# Side-chain swaps in a minibinder against a Xenia lectin-like protein

The starting design was a helical minibinder of 73 residues. Its target was hepatic lectin-like isoform X1 from Xenia sp. Carnegie-2017, possibly just one domain of that protein.

Target sequence: MYKLLFLLCIVVSNFQVNEASRCPYGWTYLRQSCYYFSTTKTTGSKAILECQRMGGYLALPKNLVENNVIYRVAKRKNLQRPFIGLFRNKYNKQFYTMQHALPAFVNWYRGEPNNLGYRENCVQFFPKGKWNDEPCYRSFHYICQRNPCDF

Starting binder: PLSPEDVQQFQQLLALAKKLSKKNGGKPDPYLFSFLLYIFFDEIAYKRNKKDYNSKDYDKYYDKKDYDKDYDQ

Computed backbone of the complex, before any changes:
């Protein structure tokens, strides 16, 4: 039992094939953080819950370098337009993190955010690593982020 | 009426809002609760009323976003 709990934070340390395995199995270590690139599509609210269930949150790039590293991996894994962790407040139209903080970095695609149809309160990667607002009720892949496991 | 799956999802969203509020000094964050409720019921409404969504207007704006050739790679 404790070996299974231990494996939740470490990607099979006994095999030595994942020396940078400071992330749970199925997560990717990038720039001192762990990221999960979903294999399924879901709505925005379900994506929020899935990331939380796995001990993380929807990923939000903090700068351009992090943005492009995450996007390159998502593109290589064929995630098209995955959800990320920024959300529009319906009342004041400002974008906030799940912790209700303003983002330190944004990377909107040309002409975005446009709130097409007045229901685009979720955010996703768009081509070239830019960002697009999108309805939360549509289903896309998603990217989670969490802190690495501590030893 | 909500399906059992929808009820479970609603309860999970409420639990998340409470968890995040505890990190914010134990006070409920009205933005967080309001946002999670809004997107949840918007998703329910979409599921039940797909035919009422104007696909022509949506397709018009969506086509501009979808014509980026880099995304088609």

All structures and binding effects here were computed, not measured, and may be mistaken.

Binder helix 1 lay along target Ser45, Lys46, Leu49 and Gln52. Helix 2 placed Phe35 against target Phe87, while Glu43 hydrogen-bonded to target Thr43 and Ser45. Later segments reached target Arg119, Phe126 and Pro127.

Each mutant was compared with the parent, the best design up to that point. Residues belong to the binder unless marked as the target's.

## p.Asp42Gln, p.Glu43Trp, p.Tyr53Leu and p.Tyr62Glu

This mutant ranked far worse and could not be placed reliably. In the parent, Asp42 and Tyr53 had bonded to target Arg119, and loop residue Tyr62 had touched target Arg81. Tryptophan probably could not reproduce the hydrogen bonds of Glu43, but no swap could be blamed alone.

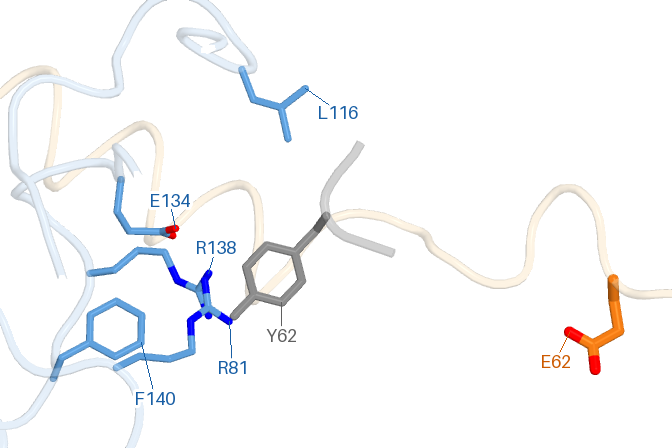
The p.Tyr62Glu swap overlaid on the parent's pose, old side chain gray and new orange, with target Arg81, Leu116 and Glu134 in blue. Here and below, any dashes link polar atoms that lie close in one sampled model; the description keeps to bonds found in a majority of the models.

## p.Leu13Ser and p.Tyr71Asp

The pair was predicted to weaken binding. On helix 1, serine gave up most of leucine's packing against target Ser45 and Leu49, and Glu5 lost its salt bridge to target Lys46. On helix 4, Asp71 gained a salt bridge to target Lys75 and hydrogen bonds to target Tyr71 and Lys128, apparently too little compensation.

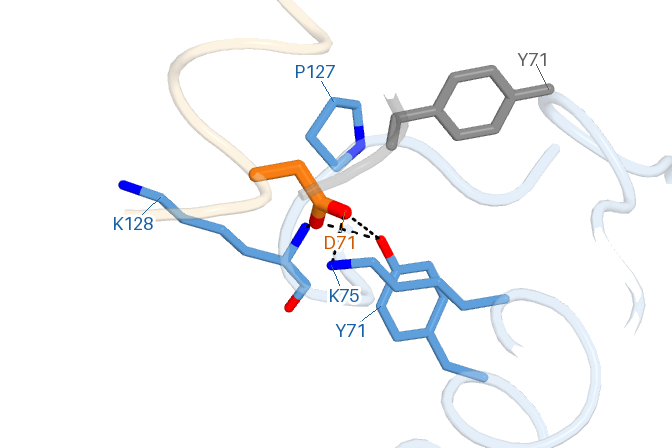
The p.Tyr71Asp swap near target Tyr71, Lys75 and Lys128, with the parent overlaid on the new pose.

## p.Tyr31His and p.Glu43Leu

These helix 2 swaps ranked far lower, leaving no dependable pose. Tyr31 had rested on target His100. Leucine's side chain cannot accept the hydrogen bonds that Glu43 had received, a plausible cause of the drop.

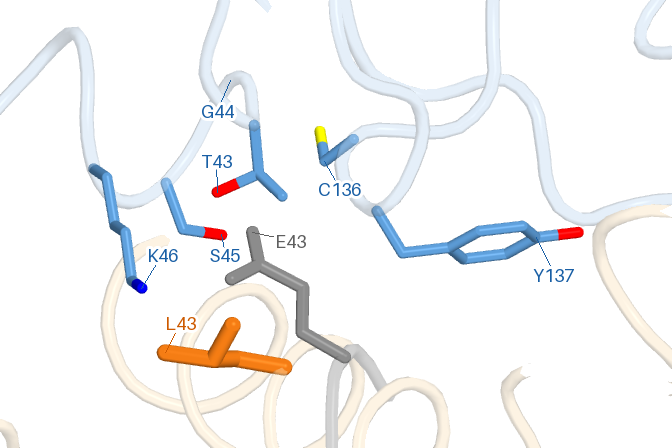
The p.Glu43Leu swap beside target Thr43, Gly44 and Ser45.

## p.Asp68Glu and p.Asp70Ala

The ranking hardly moved, and the parent stayed. On helix 4, position 68 only grazed target Tyr109 with either acid, while alanine dropped the contact of Asp70 with target Lys128. That contact seemed dispensable.

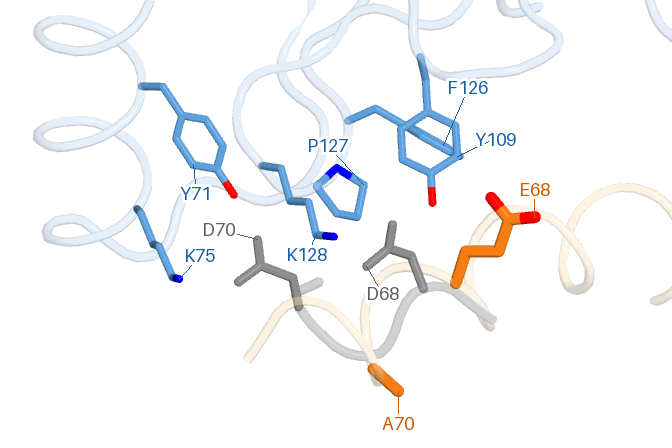
The p.Asp68Glu and p.Asp70Ala swaps near target Tyr109 and Lys128.

## p.Gln9Ile and p.Leu32Ile

This mutant was expected to be a stronger binder and became the parent. On helix 1, Ile9 lost glutamine's hydrogen bond to target Ser45 but stayed against target Lys46, whose aliphatic stem may suit a nonpolar neighbor. On helix 2, Ile32 still met target Met98. Nearby, Asp29 gained a hydrogen bond to target His100 and Tyr31 reached target Tyr96. Neither swap was tested alone.

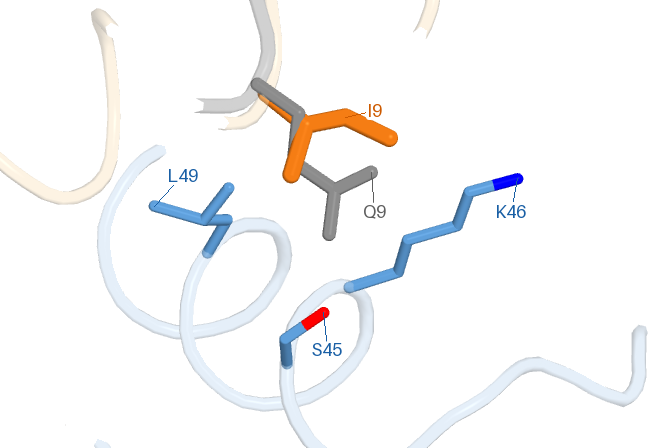
The p.Gln9Ile swap beside target Ser45, Lys46 and Leu49.

## p.Ile39Val, p.Glu43Gln, p.Tyr62Arg and p.Asp68Glu

The combination was computed to be unfavorable. Gln43 kept hydrogen bonds to target Thr43 and Ser45, but lost the backbone bond and the packing against target Cys136 and Tyr137. Arg62 formed salt bridges with target Glu112, Glu120 and Glu134, yet approached the like charge of target Arg81. Either swap could have hurt, whereas Val39 kept its partners and Glu68 had none.

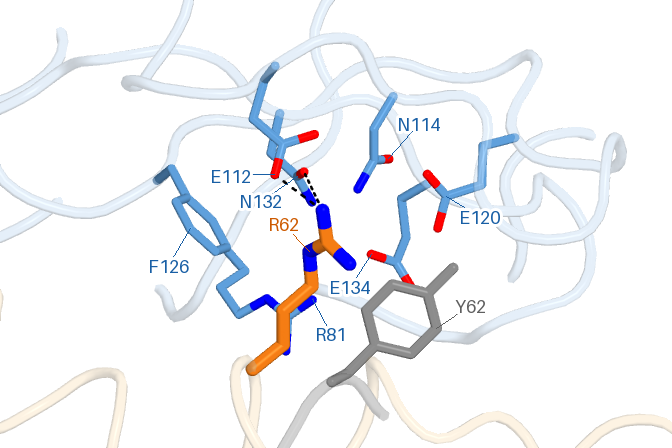
The p.Tyr62Arg swap among target Arg81, Glu112, Glu120 and Glu134.

## p.Gln12Asp and p.Tyr62Trp

Predicted binding was essentially unchanged, so neither swap was kept. Asp12 on helix 1 leaned on target Leu49, as glutamine had. Trp62 merely brushed target Leu116 and lost tyrosine's hydrogen bond to target Glu120, suggesting that this bond contributed little.

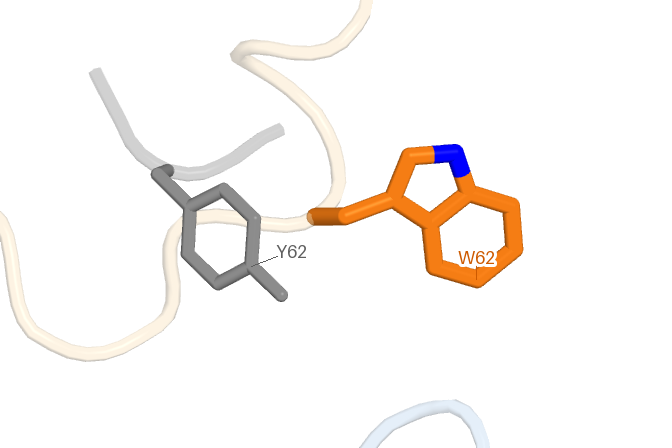
The p.Tyr62Trp swap, with the parent overlaid on the new pose and no target residue close enough to draw.

## p.Ile9Ala and p.Leu16Phe

These helix 1 swaps ranked lower. Alanine retained little of the contact between Ile9 and target Lys46. Phe16 reached beyond target Gln52 to target Ile48, Leu49 and Met98, but its neighbors Gln12 and Leu13 lost contacts. The ring may have disturbed the helix's fit, or position 9 may have needed more bulk.

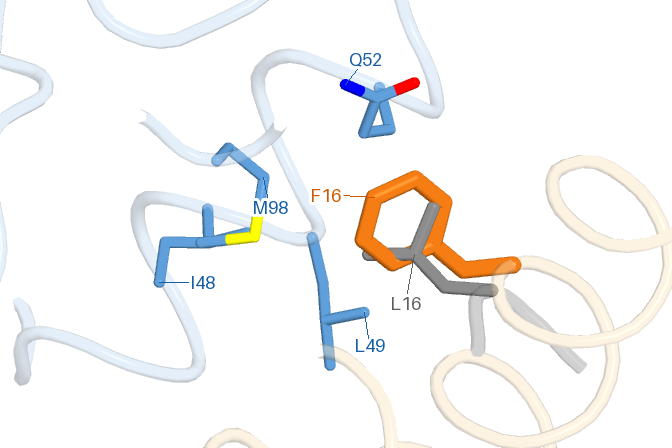
The p.Leu16Phe swap among target Ile48, Leu49, Gln52 and Met98.

## p.Lys23Glu and p.Tyr67Phe

Together these swaps were predicted to strengthen binding, and both were carried forward. Position 23 on helix 1 had no lasting target contact before or after. On helix 4, Phe67 settled against target Phe126 and Pro127, where tyrosine had found no steady hold. Removing the hydroxyl plausibly suited this nonpolar patch, although the charge reversal may also have contributed. Lys19 and Asn24 gained hydrogen bonds to target Gln52 and Gln99, respectively.

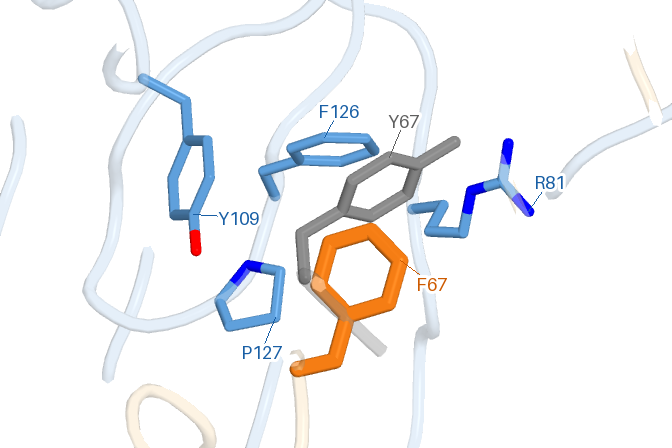
The p.Tyr67Phe swap beside target Phe126 and Pro127.

## p.Pro28Asn and p.Phe35Met

This mutant ranked level with the parent and was set aside. Loop residue Asn28 gained contact with target His100 as Asp29 lost it, perhaps an even trade. Flexible, nonpolar Met35 covered target Phe87 and Met98, as the ring had.

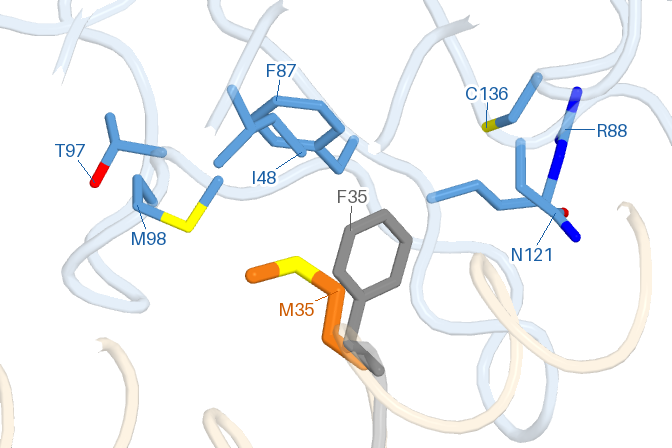
The p.Phe35Met swap near target Phe87 and Met98.

## p.Leu14Ile and p.Glu43Thr

A weaker binder was expected from this pair. Position 14 on helix 1 stayed out of the interface. Threonine at 43 touched only target Tyr137, probably being too short to reach glutamate's hydrogen-bond partners.

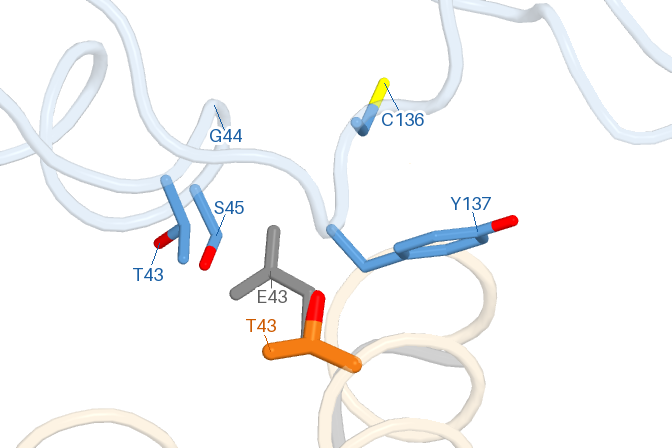
The p.Glu43Thr swap near target Thr43, Ser45 and Tyr137.

## p.Tyr31Glu, p.Phe35Met, p.Tyr38Thr and p.Lys64Pro

This mutant ranked higher and became the parent. Along helix 2, Glu31 replaced tyrosine's packing against target Asn89 with a hydrogen bond, a natural pairing of carboxylate and amide. Met35 stayed on target Phe87 and Met98, and Thr38 on target Lys90, while Ile39 newly reached target Phe87. Position 64 on helix 4 remained without a partner. Smaller side chains may have seated helix 2 better, but the credit belonged to the set.

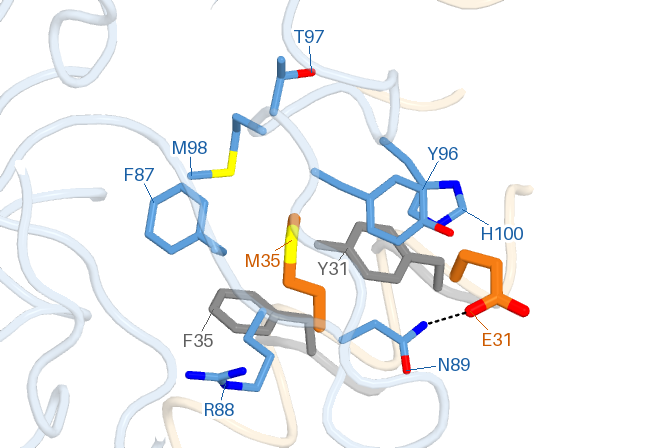
The p.Phe35Met and p.Tyr31Glu swaps near target Phe87, Asn89, Met98 and His100.

## p.Glu5Phe, p.Leu16Ala, p.Met35Trp and p.Tyr46Arg

The set was computed to be highly unfavorable, and its placement was uncertain. On helix 1, Glu5 had paired with target Lys46 and Leu16 had touched target Gln52. On helix 2, Tyr46 had rested on target Tyr137. Losing these contacts could have mattered, as could crowding by tryptophan near target Phe87.

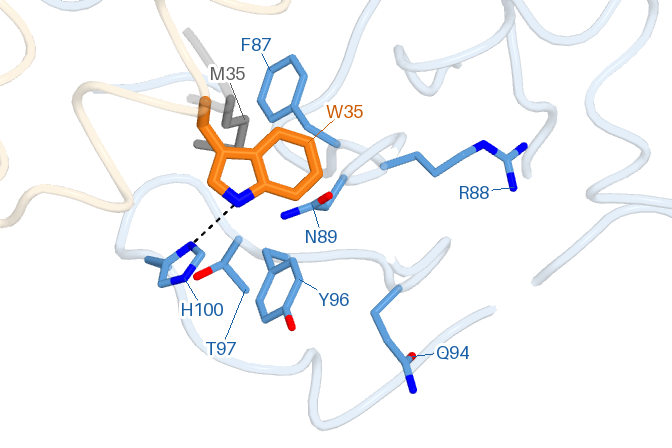
The p.Met35Trp swap near target Phe87, Asn89 and Tyr96.

## p.Ile39Val, p.Glu43Thr, p.Asp66Asn and p.Asp70Ala

These swaps were predicted to weaken binding greatly, and the pose shifted. Threonine again lacked the hydrogen bonds of Glu43, and Val39 touched target Ile48 instead of target Phe87. On helix 4, neutral Asn66 lost the salt bridge to target Arg110, while Ala70 shed only faint contacts. Several losses probably added up.

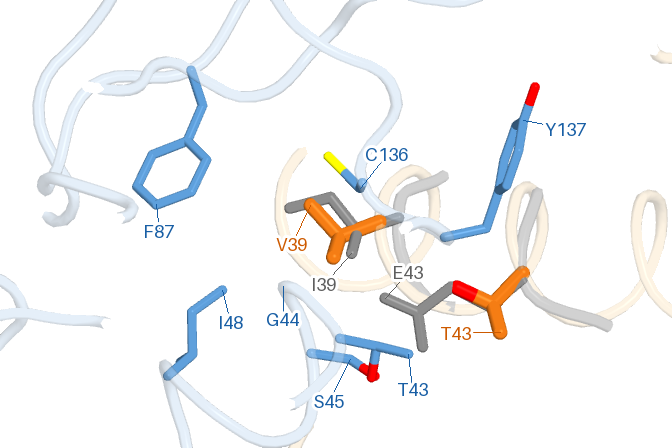
The p.Ile39Val and p.Glu43Thr swaps near target Ser45, Ile48, Phe87 and Tyr137.

## p.Asn24Gln and p.Glu43Thr

The pair ranked worse. On helix 1, Gln24 touched target Gln99 without asparagine's hydrogen bond to its backbone. Threonine kept contact with target Tyr137 but forfeited the bonds to target Thr43, Gly44 and Ser45, probably the costlier loss.

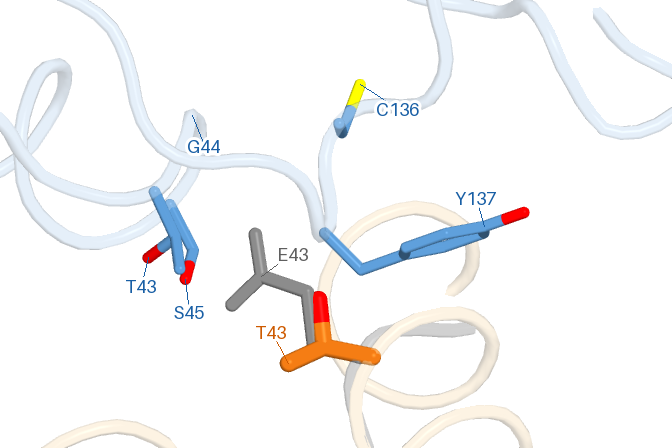
The p.Glu43Thr swap beside target Thr43, Gly44 and Ser45.

## p.Met35Glu, p.Glu43Thr, p.Tyr61Glu and p.Asp70Ala

This mutant was expected to be a much weaker binder, and no trustworthy pose emerged. Besides removing Glu43, it put a charge where Met35 had covered nonpolar target Phe87 and Met98, likely a poor match. Loop residue Tyr61 and Asp70 had little contact to lose.

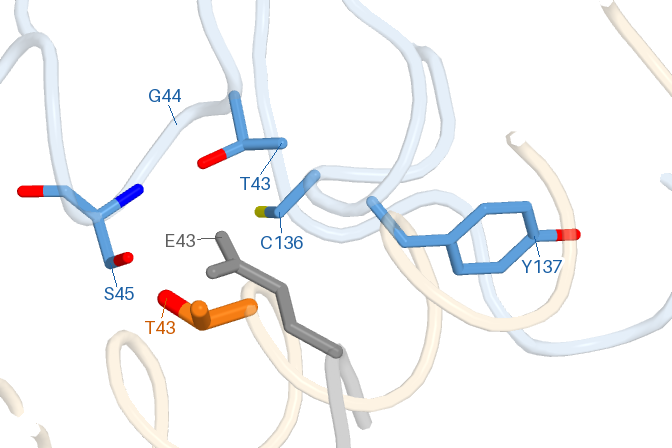
The p.Glu43Thr swap overlaid on the parent's pose, near target Thr43, Ser45 and Tyr137.

## p.Asn24Gln and p.Pro28Asn

The computed effect was neutral, and the parent stayed. Gln24 again traded its backbone bond for packing against target Gln99, while Asn28 reached target His100. This tolerance suggested that p.Glu43Thr had caused the earlier decline alongside p.Asn24Gln.

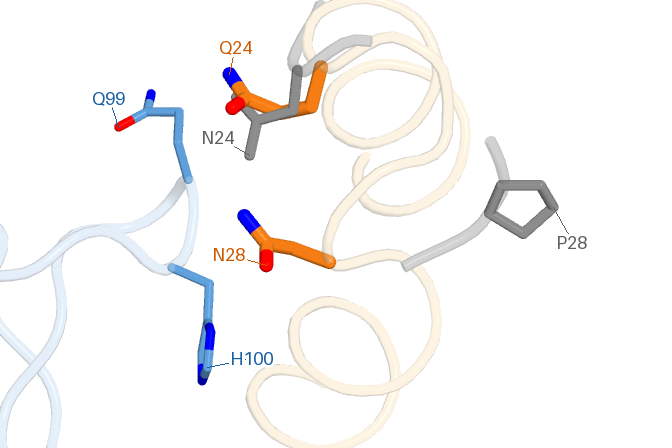
The p.Asn24Gln and p.Pro28Asn swaps beside target Gln99 and His100.

## p.Pro28Asn, p.Asp29Tyr, p.Asp42Glu and p.Asp70Phe

The mutant ranked far lower, with its pose unresolved. Asp42 on helix 2 had formed a salt bridge with target Lys90 and a hydrogen bond with target Asn121, a geometry that longer glutamate might have spoiled. Asp29 and Asp70 had only skimmed the target, but rings there might have clashed. The contacts could not settle the cause.

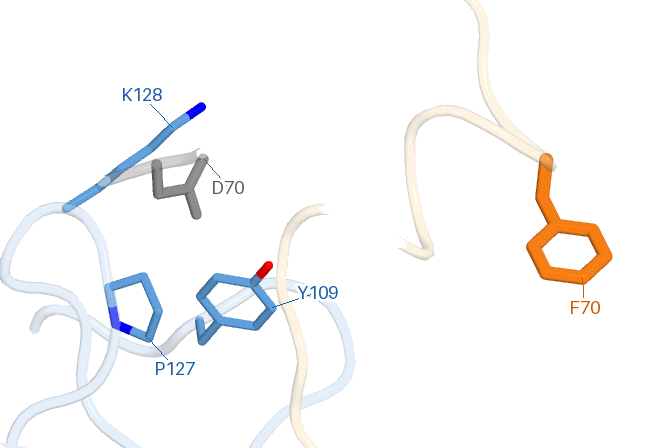
The p.Asp70Phe swap overlaid on the parent's pose, near target Tyr109, Pro127 and Lys128.

## The resulting design and the target's preferences

The best design ranked far better than the start. It carried p.Gln9Ile, p.Lys23Glu, p.Tyr31Glu, p.Leu32Ile, p.Phe35Met, p.Tyr38Thr, p.Lys64Pro and p.Tyr67Phe.

Final binder: PLSPEDVQIFQQLLALAKKLSKENGGKPDPEIFSMLLTIFFDEIAYKRNKKDYNSKDYDKYYDPKDFDKDYDQ

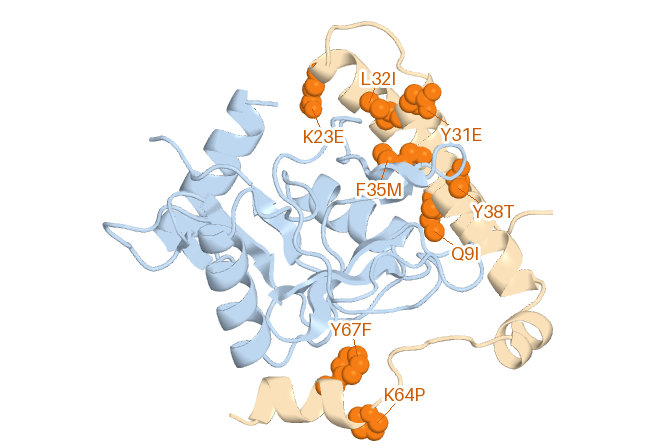
The whole final complex, with the target pale blue, the binder pale orange and side chains that differ from the start as orange spheres.

The predictions most consistently favored glutamate at 43, hydrogen-bonded to target Thr43 and the backbone of target Gly44 and Ser45. A target helix began there, and exposed amides at a helix start generally suit a carboxylate. Every mutant with tryptophan, leucine, glutamine or threonine at 43 ranked lower, although each carried other swaps.

Around that anchor, the favored designs offered nonpolar side chains: Ile9 and Leu13 toward target Leu49, methionine or phenylalanine at 35 and Ile39 toward target Phe87, and Phe67 against target Phe126 and Pro127. Acidic Glu5, Asp42 and Asp66 met target Lys46, Lys90 and Arg110, respectively, while Glu31 bonded to target Asn89.

The predictions disfavored combinations that shrank positions 9 or 13, put tryptophan or a charge at 35, or replaced Asp42. Above all, they favored leaving Glu43 in place while the packing around it was adjusted.